# Shaping a nanobody against CheD

How does a protein grip a surface where greasy side chains, charges and exposed backbone lie side by side? It must cover the nonpolar parts while compensating the polar groups it takes away from water. Our target is the probable chemoreceptor glutamine deamidase CheD from Desulfovibrionaceae, and our binder is a nanobody.

Target sequence: MKTIGPHMAKVFLQTGDCFIGVQPTLVTTVLGSCLAVTIHSPKMGIGAICHAFLPDSSTSRHQGPEPQICRFVDTALQNMLETMDKIGVPRRELCIKMFGGGQGVAVNNMEPSGSYNIGRRNIEMAKKLLKFARLDIQAQDVGGSQGRKLLFNTQTGEVWVKKLNKAQLAAVGDGRSRGSKF

Starting nanobody: QVQLVESGGGLAQAGGSLRLSCAASGRTLRNYIMAWFRQPPGKEREFVAAGSGGFENVYYADSVKGRFTISRDNAKNTVYLQMNSLKPEDTAVYYCAAIENLLRSGSPIDFYWGQGTQVTVSS

Co-folded model of the target and the binder:
């Protein structure tokens, strides 16, 4: 694991965000039933990440076509892969990892309560799309009943995961566990 | 929005040099990935070179590595592609592109493209 330097940009990724790190960036996010997929080009030192909340944009009753691309696993993943295509990174060179999808886990009041299926459905959608695209998952830490705090280094592609219990998740949702210093 | 205008294309001899410029208006280039792509005759658009953020990291396609250099001038809000040791296979329309780094809910990641500049390399 590379040491994070004093000049590395830092981003907190919120629910429904996608991010592409052109310059070396440490991305932090906290997952309950949401899914993060990381996409990294080792050759270019560029990485992208989504924090998707729902699996499938076609089942949403939201008005307007594609109003919130990174809220859904399917559209977020497609957008990130297409962005890498446009940059010119061959898909065979991408390193893909996925994290989250906890069952019955809420990070804060912003995630739907009471749905035990969302985490699993997020995982299944990502696996389906990556298989269809003939892309392997290099590493994953998904499912279970605990939340996760992720640190993603867009330059190296390394991801660090800390499992969170209910008290730690409540503190994040309450704002008290803020201030990761990187 | 960013508006990009390429210039500097033209006819060159094999072994020669050209410098392409990509002038940006509307916004500064500081927060964008800046890239050059090219479309050879009858082929798909392909990646040439890219510079991240402050150009701490620059990247080249294998076919141009060692011959082409991407750089920028922040005062002029302009990105350059210095092309040395040109080959006939470098003949293409060259496009400049800018990419926004962060996508918030409700907005797609998008490229801002220039209109392209023709480079023709004769043998």
């Amino acid at each position: 694991m590379k040491t994070i330097g004093p000049h590395m940009a830092k981003v907190f990724l919120q629910t429904g965000d996608c991010f592409i790190g052109v310059q070396p960036t440490l991305v932090t996010t906290v997952l309950g039933s949401c899914l993060a997929v990381t996409i990294h080009s080792p050759k270019m030192g560029i990485g992208a990440i989504c924090h998707a909340f729902l699996p499938d944009s076609s089942t949403s009753r939201h008005q307007g076509p594609e109003p919130q691309i990174c809220r859904f696993v399917d559209t977020a993943l497609q957008n990130m892969l297409e962005t890498m295509d446009k940059i010119g990174v061959p898909r065979r060179e991408l390193c893909i990892k996925m994290f989250g999808g906890g069952q019955g886990v809420a990070v804060n009041n912003m995630e739907p309560s009471g749905s035990y299926n969302i985490g699993r459905r997020n995982i299944e959608m990502a696996k389906k799309l990556l298989k269809f695209a003939r892309l392997d998952i290099q590493a994953q830490d998904v499912g279970g009943s605990q939340g996760r705090k992720l640190l993603f280094n867009t330059q190296t592609g390394e991801v660090w995961v800390k499992k969170l219990n209910k008290a730690q998740l409540a503190a994040v949702g309450d704002g008290r566990s803020r201030g990761s210093k990187f | 929005q960013v508006q990009l205008v390429e210039s500097g294309g033209g006819l060159a001899q094999a072994g020669g040099s050209l410098r392409l410029s990509c002038a940006a208006s509307g916004r500064t280039l500081r927060n964008y990935i800046m890239a050059w792509f090219r479309q050879p005759p009858g082929k798909e658009r392909e990646f040439v070179a890219a510079g991240s953020g402050g150009f701490e990291n620059v990247y080249y396609a294998d076919s141009v590595k060692g011959r082409f250099t991407i750089s920028r001038d922040n005062a002029k809000n302009t990105v350059y592609l210095q092309m040395n040791s040109l080959k006939p296979e470098d003949t293409a329309v060259y496009y400049c592109a800018a990419i926004e780094n962060l996508l918030r809910s409700g907005s797609p990641i998008d490229f801002y493209w220039g209109q392209g500049t023709q480079v023709t390399v004769s043998s």

Every structure and binding change here comes from a computational model, not from measurement. Numbering is sequential along each chain. We mutate only the nanobody, comparing each variant with the parent sequence, the best design so far.

## Variant 1

We begin in CDR3 with Ser105 to Val and Ser107 to Asp. Ser105 hydrogen-bonds to the backbone of target Gly16, while Ser107 has no steady partner.

The mutations compromise predicted affinity, so we drop them. The model cannot place this variant reliably, and blaming the lost hydroxyl is only a guess.

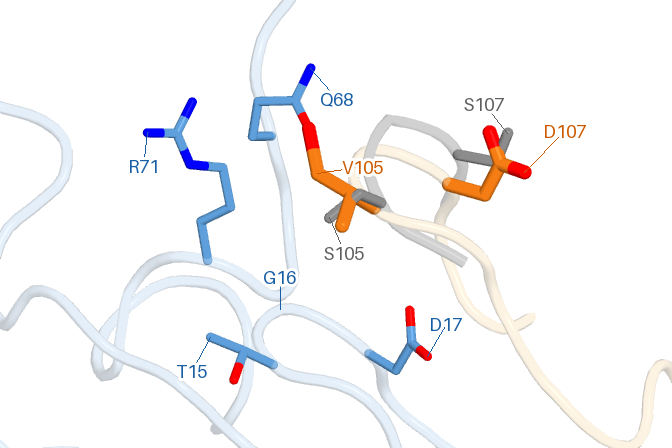
Ser105 to Val and Ser107 to Asp near target Gly16, with old side chains gray, new ones orange and target residues blue. The close-ups each come from a single predicted structure, whose polar contacts are dashed; the discussion ignores those that don't recur across predictions.

## Variant 2

Next come Ile99 to Tyr and Phe111 to Asn. Both CDR3 residues rest on target Ile87, and Phe111 also meets target Lys86.

The pair likely disfavors complex formation in the model and is discarded. No trustworthy structure emerges, though either mutation could disturb nonpolar packing against this helix.

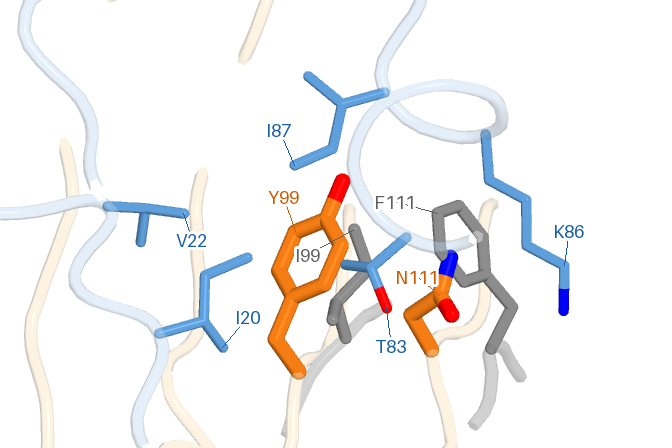
Ile99 to Tyr and Phe111 to Asn near target Lys86 and Ile87.

## Variant 3

Now Ile99 to Val shortens the side chain touching target Ile87, and Glu56 to Ser changes an unengaged CDR2 residue.

Per the model, this probably leaves recognition intact, and the parent stays. Val99 touches target Val22 instead, suggesting that another branched aliphatic residue can serve.

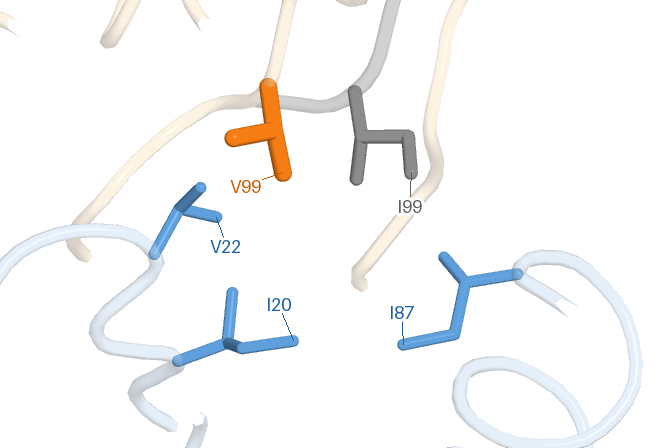
Ile99 to Val near target Val22 and Ile87.

## Variant 4

Ile33 to Gln changes a CDR1 contact with target Val22 and Ile87. Tyr59 to Leu changes a CDR2 contact with target Lys43 and Met44.

For predicted binding, the pair is neutral, so we keep the parent. The nanobody shifts, with Gln33 bonding to target backbone and Leu59 reaching target Met1 and Pro24. Lost framework packing may offset these gains.

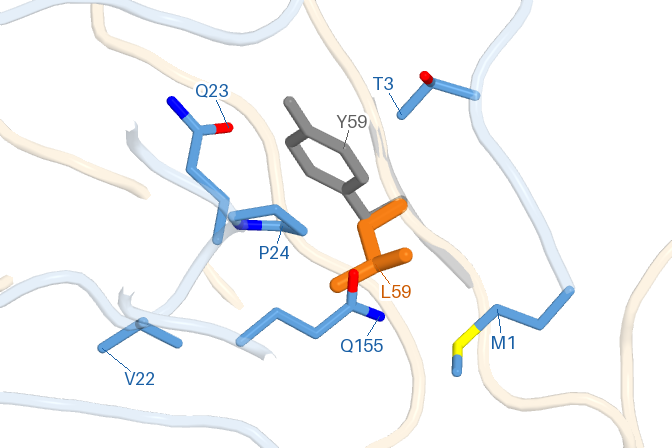
Tyr59 to Leu near target Met1 and Pro24, with the old binder overlaid on the new pose.

## Variant 5

Ile99 to Ala trims the contact with target Ile87, while Arg104 to Gln replaces CDR3's salt-bridge partner for target Asp17.

From what the model says, this likely diminishes binding, and we discard it. Without a dependable structure, lost packing and lost charge both remain possible causes.

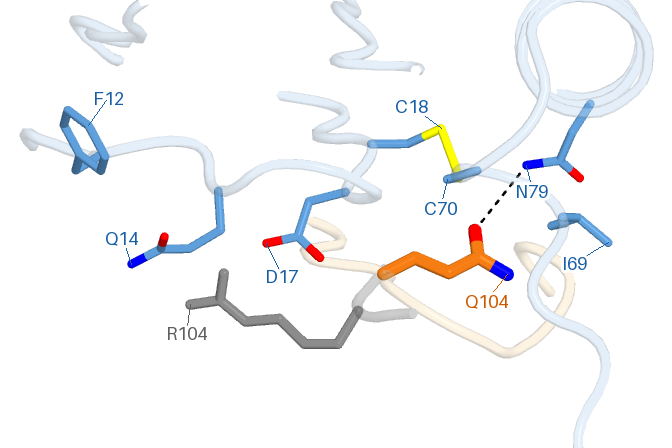
Arg104 to Gln near target Asp17 and Cys18.

## Variant 6

Consider Tyr59 to Gln with Arg104 to Trp. The tyrosine lies against target Lys43 and Met44, and the arginine pairs with target Asp17.

These mutations greatly boost predicted affinity, giving us a new parent sequence. Trp104 nestles among target Cys18, Phe19, Ile20, Ile69, Cys70 and Met80, hydrogen-bonding to Asn79 and the Cys18 backbone. Gln59 preserves the old packing and bonds to target Glu93. Burying the large indole ring plausibly outweighs the salt bridge, although the mutations are not tested separately.

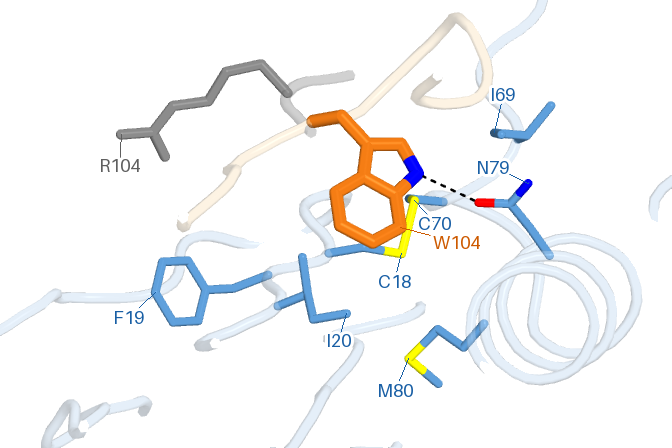
Arg104 to Trp among target Cys18, Ile20, Ile69, Asn79 and Met80.

## Variant 7

We try Ser52 to Trp in CDR2 and Leu103 to Glu in CDR3. Ser52 grazes target Met44, and Leu103 covers target Asp17 and Phe19.

The model suggests that this strongly disfavors complex formation, so neither stays. Trp52 gains no real contact, while Glu103 sits near target Asp17, where like charges probably repel.

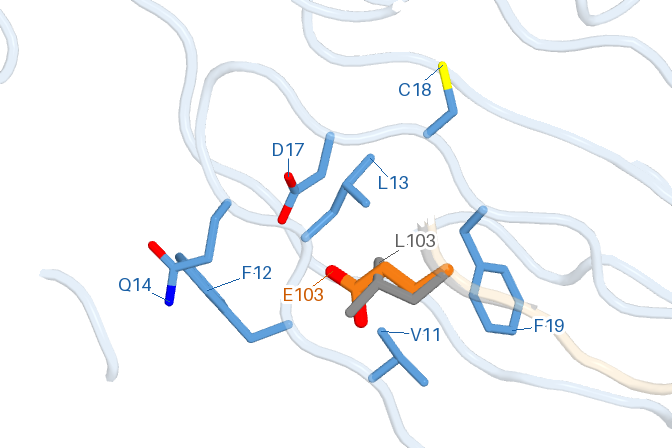
Leu103 to Glu near target Leu13, Asp17 and Phe19.

## Variant 8

Here we make Asn31 to Ile and Asn57 to Asp. In CDR1, Asn31 hydrogen-bonds to target Gln23. In CDR2, Asn57 bonds to the backbone of target Lys43 and touches Met44.

Per the model, recognition is probably severely impaired, and the parent stands. The nanobody shifts and both bonds disappear. Aspartate lacks asparagine's side-chain donor, which may contribute.

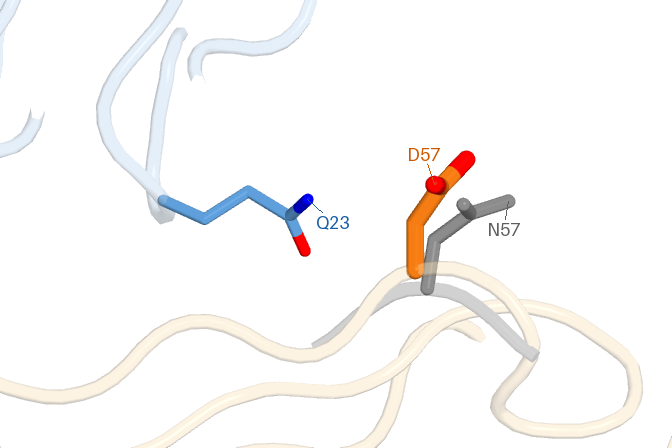
Asn57 to Asp near target Gln23, with the old binder overlaid on the new pose.

## Variant 9

Now take Ser52 to Lys and Ile99 to Leu. In this parent, Ser52 only brushes target Met44, as Ile99 does target Val22 and Ile87.

For predicted binding, the pair is beneficial, and both carry forward. Lys52 hydrogen-bonds to the target backbone at Val22, Met44 and Gly45, and Leu99 settles against Val22 and Ile87. Lysine's reach and leucine's different branching may each close a gap.

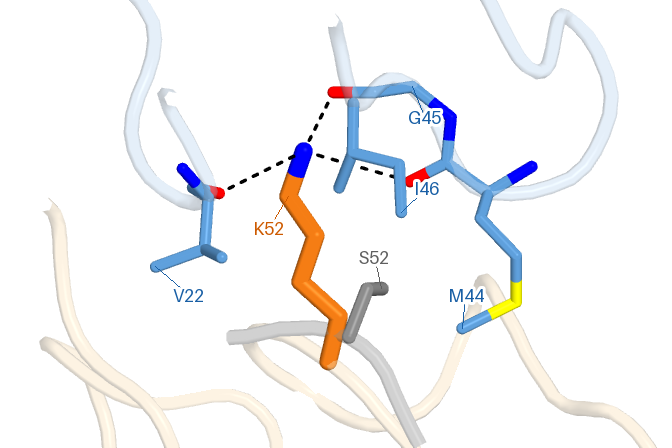
Ser52 to Lys near target Val22, Met44 and Gly45.

## Variant 10

In CDR3 we make Glu100 to Lys and Ile109 to Gly. Both touch the target lightly, the glutamate at Ile20 and Val22, the isoleucine at Ile20 and Thr83.

From what the model says, binding likely diminishes sharply, so we reject both. Lys100 skims target Val22, and Gly109 has no stable contact. Elsewhere, Trp104 loses target Met80 and Gly106 loses a backbone bond to target Ile69, hinting that the loop's shape is disturbed.

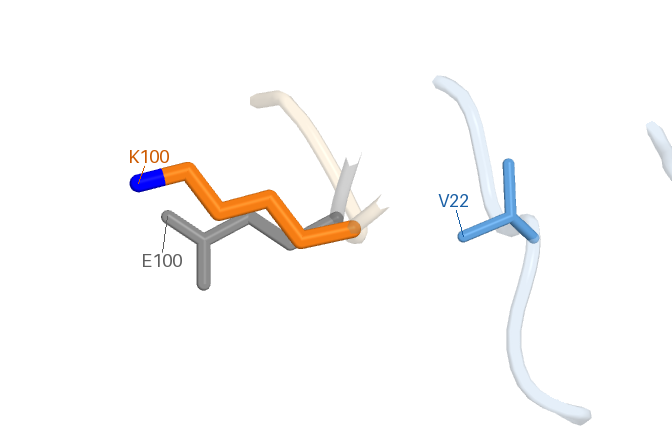
Glu100 to Lys near target Val22.

## Variant 11

Next are Asn31 to Leu and Phe55 to Arg. Asn31 now only grazes target Val22 and Gln23, and Phe55 in CDR2 has no steady partner.

The mutations boost predicted affinity and join the parent sequence. Yet Leu31 still only grazes, and Arg55 stays unengaged. Nanobody Val58 gains a backbone bond to target Lys43 while Lys52 loses packing, so the contacts offer no clear explanation.

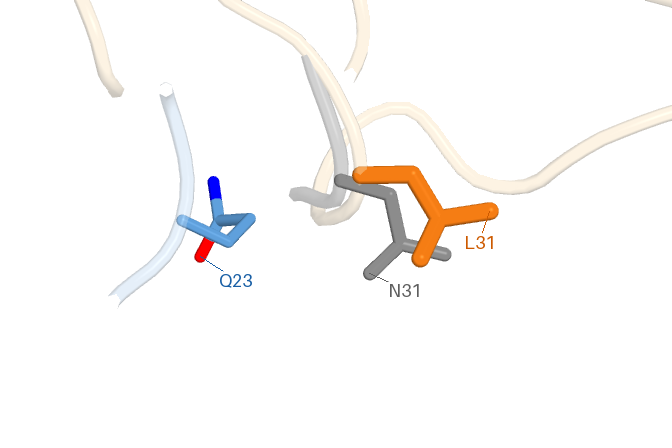
Asn31 to Leu near target Gln23.

## Variant 12

We return to CDR3 for Leu102 to Ile and Asp110 to Trp. Leu102 pairs backbone to backbone with target Ile20, and Asp110 brushes target Lys86.

This likely leaves modelled complex formation unaffected, and we keep the parent. Trp110 finds no lasting partner. Ile102 retains the bond, presumably because it needs no particular side chain.

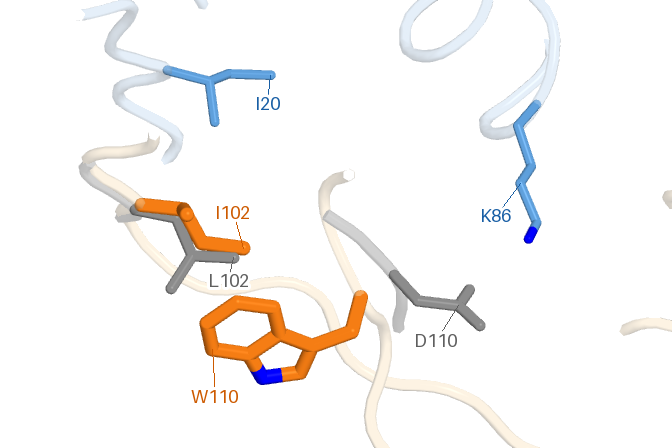
Leu102 to Ile and Asp110 to Trp with target Ile20 and Lys86.

## Variant 13

Leu31 to Phe enlarges a light contact with target Val22 and Gln23. Val58 to Leu changes the CDR2 residue whose backbone bonds to target Lys43.

Per the model, recognition probably stays intact, and the parent remains. The Phe31 backbone bonds to target Gln23 while Leu58 loses its bond, possibly an even trade.

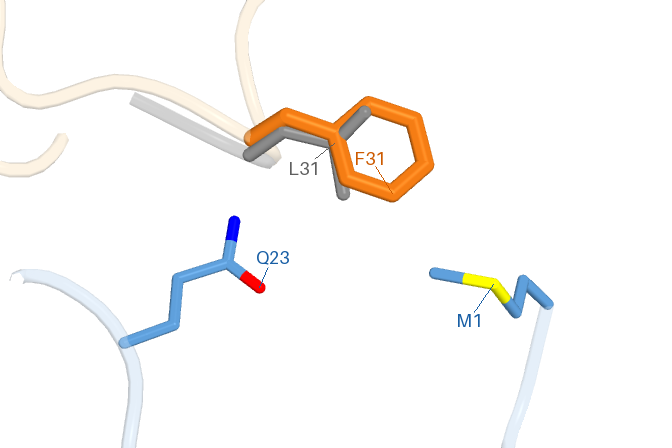
Leu31 to Phe near target Met1 and Gln23.

## Variant 14

Now we pair Glu100 to Asp with Leu102 to Val. Glu100 skims target Ile20 and Val22, and Leu102 holds the Ile20 backbone.

For predicted binding, this is neutral, and neither is adopted. Val102 keeps the backbone pairing, and Asp100 bonds to target Gln23, perhaps merely replacing a bond to water.

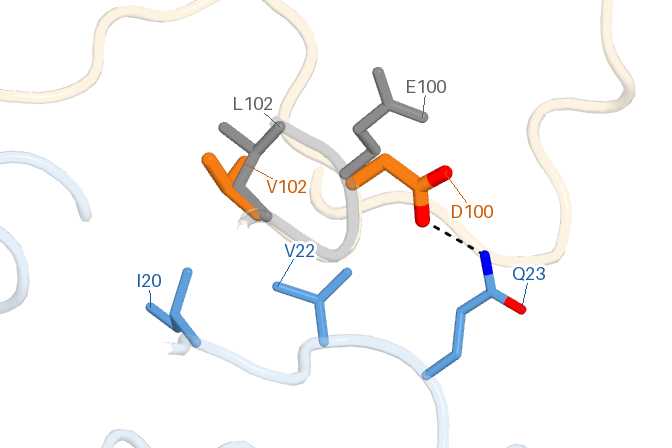
Leu102 to Val and Glu100 to Asp near target Ile20 and Gln23.

## Variant 15

Gln59 to Tyr comes with Pro108 to Gly. Gln59 touches target Met44, Gly88 and Val89 and bonds to Glu93. In CDR3, Pro108 leans on target Ile69.

From what the model says, binding likely does not change, so the parent stays. Tyr59 keeps the bond and packs more broadly, which may balance the lighter contact of Gly108.

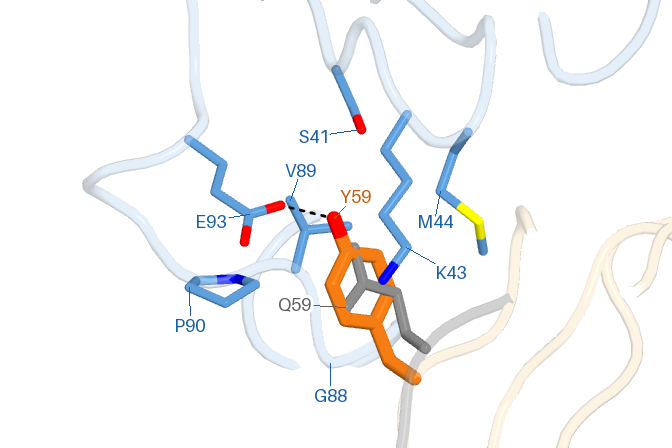
Gln59 to Tyr near target Met44, Pro90 and Glu93.

## Variant 16

Consider Asn57 to Thr and Leu103 to Asn. Asn57 bonds to the backbone of target Lys43 and touches Met44, while Leu103 covers target Asp17 and Phe19.

The mutations spare predicted affinity, and the parent is unchanged. Thr57 retains only target Met44, and Asn103 only target Asp17. The lost contacts seem dispensable, which suggests that negative charge mattered in the earlier variants at these positions.

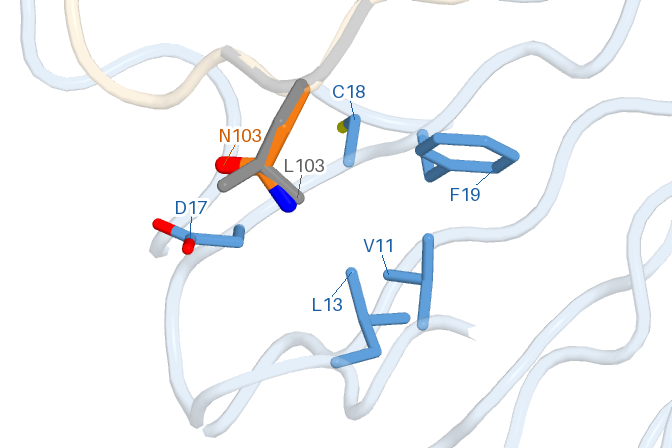
Leu103 to Asn near target Asp17 and Phe19.

## What this target wants

The best design is variant 11, predicted to bind far better than the start. It carries Asn31 to Leu, Ser52 to Lys, Phe55 to Arg, Tyr59 to Gln, Ile99 to Leu and Arg104 to Trp.

Final nanobody: QVQLVESGGGLAQAGGSLRLSCAASGRTLRLYIMAWFRQPPGKEREFVAAGKGGRENVQYADSVKGRFTISRDNAKNTVYLQMNSLKPEDTAVYYCAALENLLWSGSPIDFYWGQGTQVTVSS

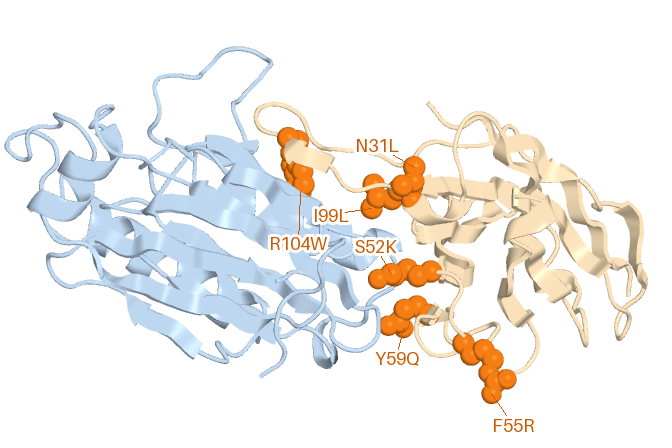
The final complex, with target pale blue, nanobody pale orange and mutated side chains as orange spheres.

Because mutations come in pairs, individual roles remain inferences. The predictions favor a CDR3 that pairs its backbone with target Cys18 and Ile20 and sets Trp104 into the neighboring hydrophobic patch. They favor a branched aliphatic residue at nanobody position 99, with Phe47 and Phe111 covering target Ile87. In CDR2, they favor a long hydrogen-bond donor at 52 and either glutamine or tyrosine at 59, reaching target Glu93.

Nanobody positions 31, 102 and 110 appear tolerant. The predictions argue for avoiding acidic residues at 57 and 103, alanine or tyrosine at 99, and lysine at 100 combined with glycine at 109.